A binder at this site on the DsrE family protein from an Archaeoglobi archaeon faces a chemical puzzle: acidic and basic side chains lie side by side among exposed backbone groups, so a charge that attracts one neighbor may repel the next. All structures and binding effects described here come from computer prediction, not from laboratory testing.

Target: MEKKKTLTILLCRGPYASEYADIGVGIAKKAMEKGYDVRMFLYMDGVWVQHARQSPKVFPNVGKELEEAIKLGADVRACERCSSARGINEEDIIEGGKITSLYDFVQMLKESDRVLPILG

Starting nanobody: QVQLQESGGGLVQAGGSLRLSCTYSGQIDSNQYFGWFRQAPGKERETVATINYKYDNIQYADAVKGRFTISRDNAKDTVYLEMNSLKPEDTAVYYCASQYGRGSYYSEANWGQGTQVTVSS

Numbering is sequential along each chain, not by an antibody scheme. Target residues are marked as such, and all others belong to the nanobody. Each design modifies the reference, the best design so far.

Problem: What does Y100→R do in CDR3?

Solution: Predicted affinity rises, and this design becomes the reference. Tyrosine lay against target D75, R77, G96 and K98. Arginine keeps its hydrogen bonds to the backbone of target V76 and G96 and adds a salt bridge to target D75, which may outweigh having target R77 and K98 nearby.

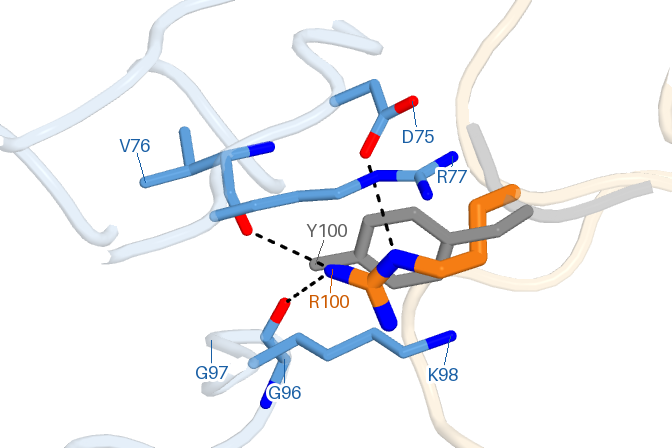
Y100→R beside target D75, V76, R77, G96 and K98, with the old side chain gray, the new one orange and target residues blue. In every panel, a dashed line is a polar contact in that particular model; only those that persist from model to model count as bonds in the text.

Problem: How does G101→Y/Y106→W fare in CDR3?

Solution: Predicted binding is greatly reduced, and no reliable pose emerges. G101 grazed target G73, A74 and D75, while Y106 rested on target R39. Either larger side chain might crowd the interface.

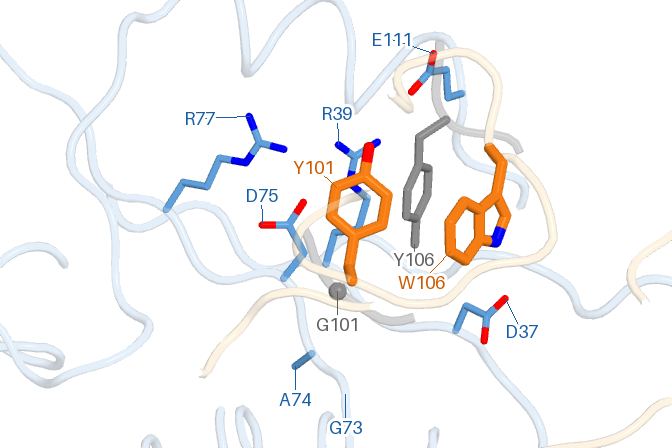
G101→Y/Y106→W laid onto the reference pose, near target R39, G73, A74 and D75.

Problem: What follows from S104→R in CDR3?

Solution: The modelled interface deteriorates sharply, leaving no dependable pose. Serine only brushed target D37. A second arginine close to R102, which already sits near target K4, may bring too much bulk or positive charge.

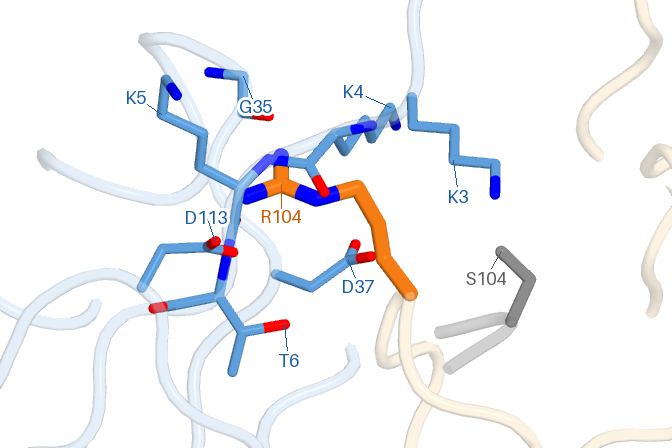
S104→R laid onto the reference pose, near target K3, K4, D37 and D113.

Problem: What is the effect of Y33→F/Y55→W, in CDR1 and CDR2?

Solution: Predicted binding is improved, and both changes are kept. F33 rests on target G73 as tyrosine did. Y55 touched only target K71, whereas the broader W55 also covers target I70 and E95. That extra packing is a plausible cause, though this design cannot separate the changes.

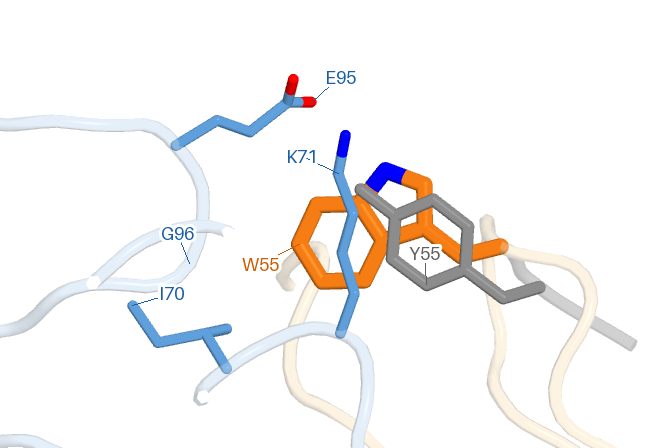
Y55→W with target I70, K71, E95 and G96.

Problem: What happens with R102→G/S104→R in CDR3?

Solution: The pair is computed to be favorable and joins the reference. G102 keeps the backbone-to-backbone hydrogen bond with target G73, giving up a bond to the backbone of target L72 but removing a charge near target K4. S104 bonded to target K4 and D37 through backbone groups. R104, though near target K3, packs on target D37, forms a salt bridge with target D113, and hydrogen-bonds to target T6 and the E111 backbone. Since S104→R alone was unfavorable, removing R102 may accommodate it, although positions 33 and 55 have also changed since then.

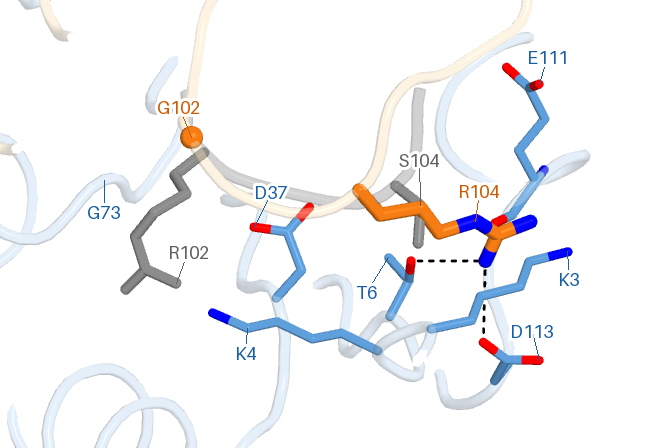
R102→G/S104→R with target K3, K4, T6, D37, G73, E111 and D113.

Problem: What does Y106→W do by itself?

Solution: Predicted affinity falls. Tyrosine hydrogen-bonded to target T6 and D37 and packed against both, plus target R39 and E111. Tryptophan makes no lasting contact, and R104 loses its salt bridge. The larger ring, lacking a hydroxyl, probably fits these strands poorly.

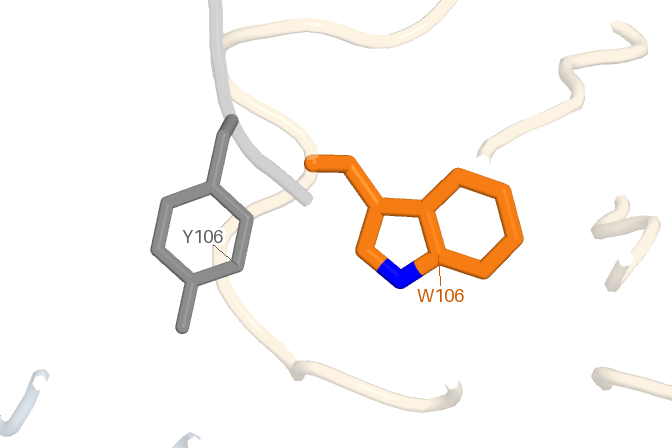
Y106→W with the old binder laid onto the new pose, where no target residue is close enough to draw.

Problem: How does K54→Y/G102→D, in CDR2 and CDR3, compare?

Solution: It is computed to be strongly unfavorable, with no trustworthy pose. Tyrosine cannot replace the salt bridge from K54 to target E95, and aspartate may disturb the backbone bond from G102 to target G73. Either could be responsible.

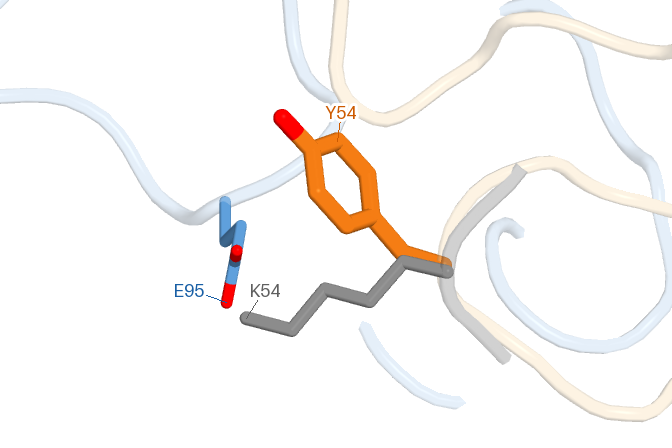
K54→Y laid onto the reference pose, beside target E95.

Problem: What comes of S30→D/R100→T, in CDR1 and CDR3?

Solution: Predicted affinity falls steeply, and the pose is uncertain. S30 hydrogen-bonded to target E95, which could repel an aspartate. Threonine is probably too short to make the backbone bonds of R100 and cannot form its salt bridge.

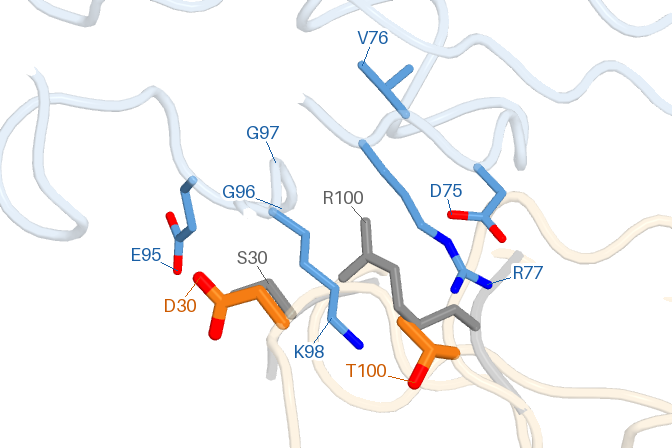
S30→D/R100→T laid onto the reference pose, near target D75, V76, E95 and G96.

Problem: And S30→R/G101→D, in the same loops?

Solution: The modelled interface deteriorates severely, with no convincing pose. Arginine could in principle pair with target E95, but is much larger than serine. Aspartate puts a negative charge where glycine skimmed target G73 and D75. Their separate effects are unknown.

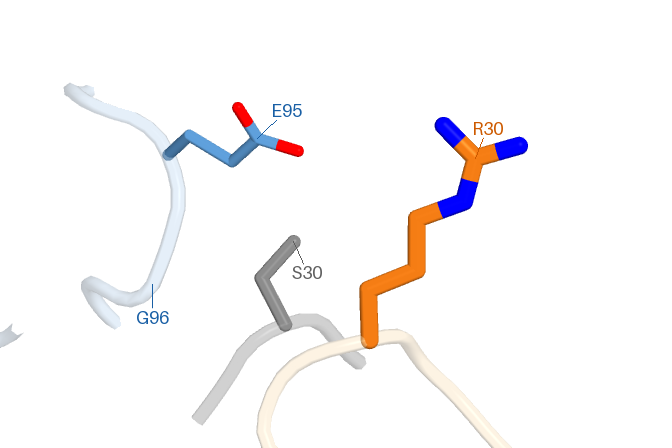
S30→R laid onto the reference pose, near target E95 and G96.

Problem: What does the change R100→Q do?

Solution: Predicted binding is reduced. Glutamine still touches target K98 and bonds to the backbone of target G96, but loses the bond to target V76 and the salt bridge to target D75. Its shorter reach may be the limitation.

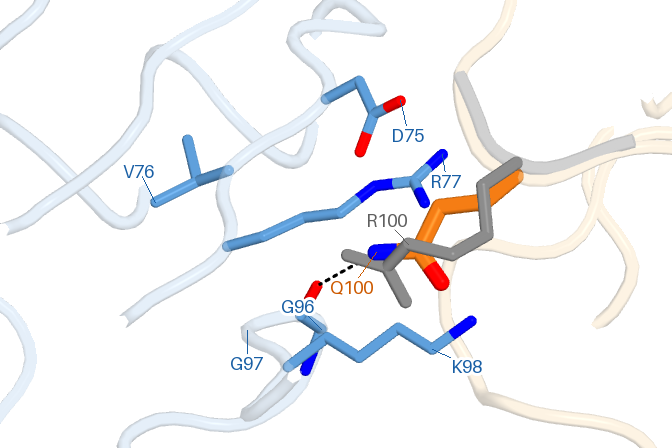
R100→Q with target D75, V76, G96 and K98.

Problem: How does Y106→K/E108→W fare in CDR3?

Solution: Predicted affinity drops sharply. Neither new residue holds a steady contact, so the tyrosine's network disappears along with the salt bridges from E108 to target R39 and R77. R104 and S107 also lose bonds, suggesting that this stretch of loop lifts away.

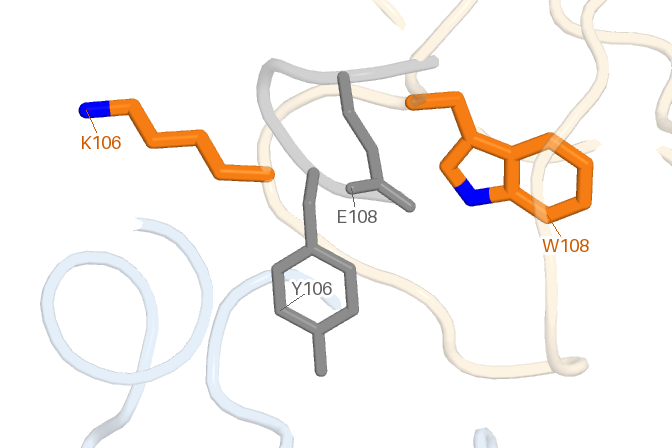
Y106→K/E108→W with the old binder laid onto the new pose, where no target residue is near enough to draw.

Problem: What happens when W55→Y/R100→Y restores two starting residues?

Solution: The combination is computed to be unfavorable. Y55 keeps target K71 and bonds to the backbone of target E95, but no longer packs on target I70 or E95. Y100 preserves both backbone bonds while exchanging the salt bridge for broader packing.

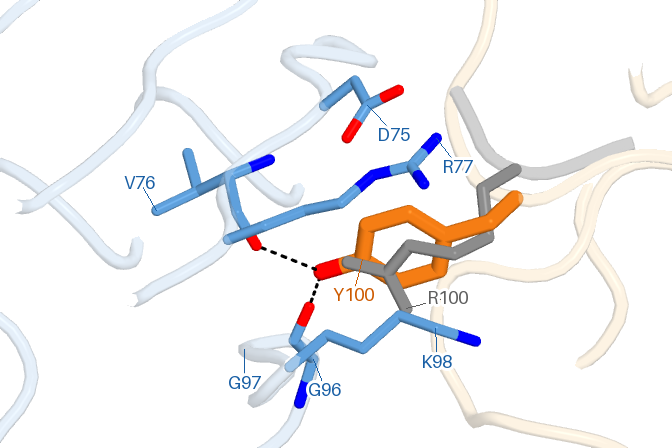
R100→Y with target D75, V76, R77, G96 and K98.

Problem: What is the result of N57→T/Y106→Q, in CDR2 and CDR3?

Solution: The modelled interface deteriorates. N57 bonded to the backbone of target K71 and L72; threonine keeps the first bond and merely packs on the second residue. Q106 retains target T6 and E111 but loses target D37 and R39. Both losses may contribute.

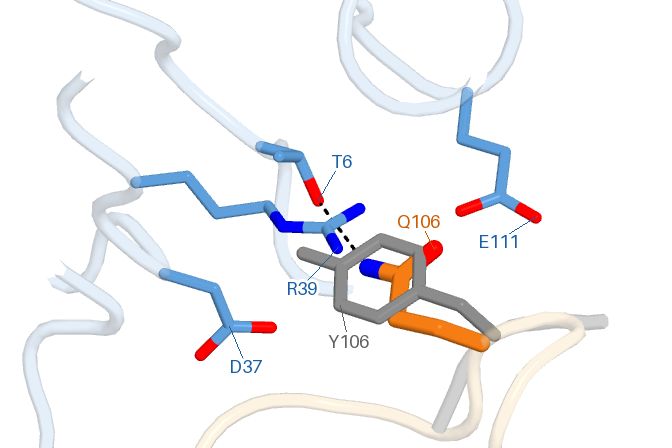
Y106→Q with target T6, D37, R39 and E111.

Problem: What about N57→W/R100→H?

Solution: Predicted binding is much reduced, and no pose can be trusted. Both replaced side chains hydrogen-bonded to the target backbone, and the new rings may be unable to reproduce that geometry.

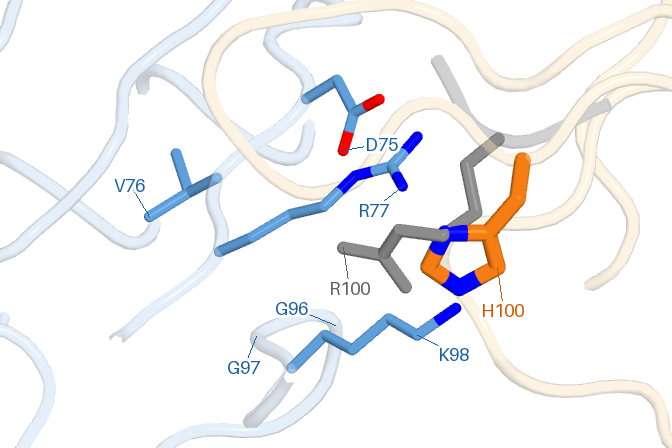
R100→H laid onto the reference pose, near target D75, V76 and G96.

Problem: What does R100→Y do alone?

Solution: Predicted binding is essentially unchanged, so the reference stays. Tyrosine bonds to the backbone of target V76 and G96, and its packing may offset the lost salt bridge. The contacts do not clearly explain why arginine had the advantage earlier. This result points to W55→Y as the costly half of W55→Y/R100→Y.

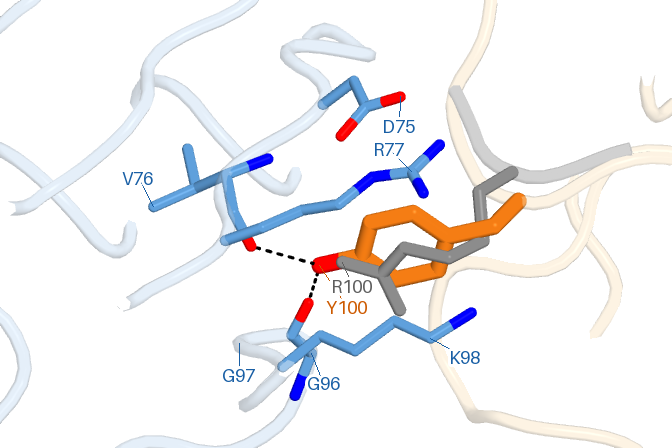
R100→Y among target D75, V76, R77, G96 and K98.

Problem: How does G103→K/Y106→L fare in CDR3?

Solution: Predicted affinity falls a long way, with no credible pose. G103 lay just within reach of target D37, perhaps with little room for lysine, and leucine cannot make the hydrogen bonds of the Y106 hydroxyl.

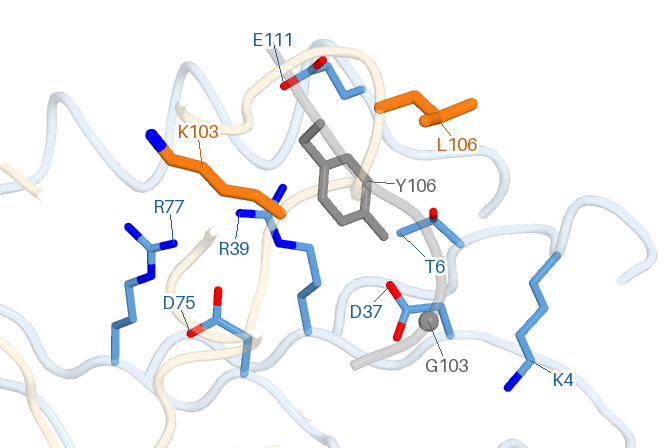
G103→K/Y106→L laid onto the reference pose, near target K4, T6, D37 and R39.

Problem: What follows from R100→K?

Solution: The change is computed to be strongly unfavorable. Lysine packs on target D75 and K98 and bonds to the backbone of target G96, but lacks the salt bridge and the bond to target V76. Positive charge alone appears insufficient, though the contacts do not explain why lysine fares worse than glutamine.

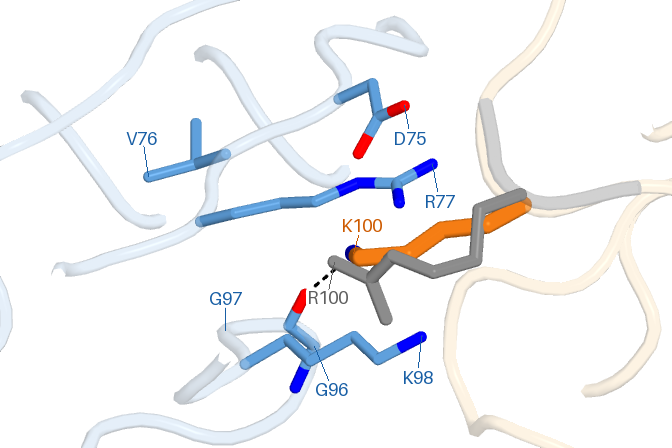
R100→K with target D75, V76, G96 and K98.

The best design overall carries Y33→F/Y55→W/Y100→R/R102→G/S104→R. Its interface is modelled with confidence, and its predicted binding is greatly improved over the start.

Final nanobody: QVQLQESGGGLVQAGGSLRLSCTYSGQIDSNQFFGWFRQAPGKERETVATINYKWDNIQYADAVKGRFTISRDNAKDTVYLEMNSLKPEDTAVYYCASQRGGGRYYSEANWGQGTQVTVSS

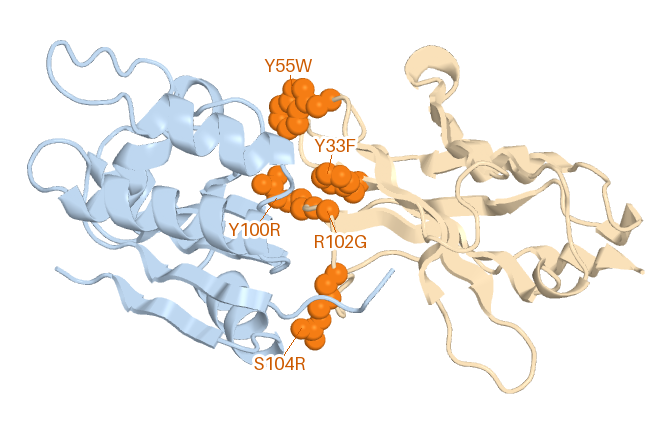
The whole final complex, with the target pale blue, the nanobody pale orange and side chains that differ from the start as orange spheres.

For this target, the predictions favor an interface carried mainly by CDR3. Position 100 needs a side chain that reaches the backbone of both target V76 and G96, as arginine and tyrosine do and glutamine and lysine do not. Position 106 suits tyrosine, whose ring and hydroxyl engage the strands around target T6, D37 and R39. Arginine at 104 reaches target D113 and is favored together with glycine at 102. In CDR2, the broad ring of W55 suits target I70, K71 and E95.

The predictions also favor keeping S30 and K54 against target E95, N57 against the target backbone, E108 against target R39 and R77, and glycines at 101 and 103, although these were only changed in pairs. They argue against arginines at both 102 and 104, against replacing Y106, and against trading backbone hydrogen bonds for charge or bulk alone.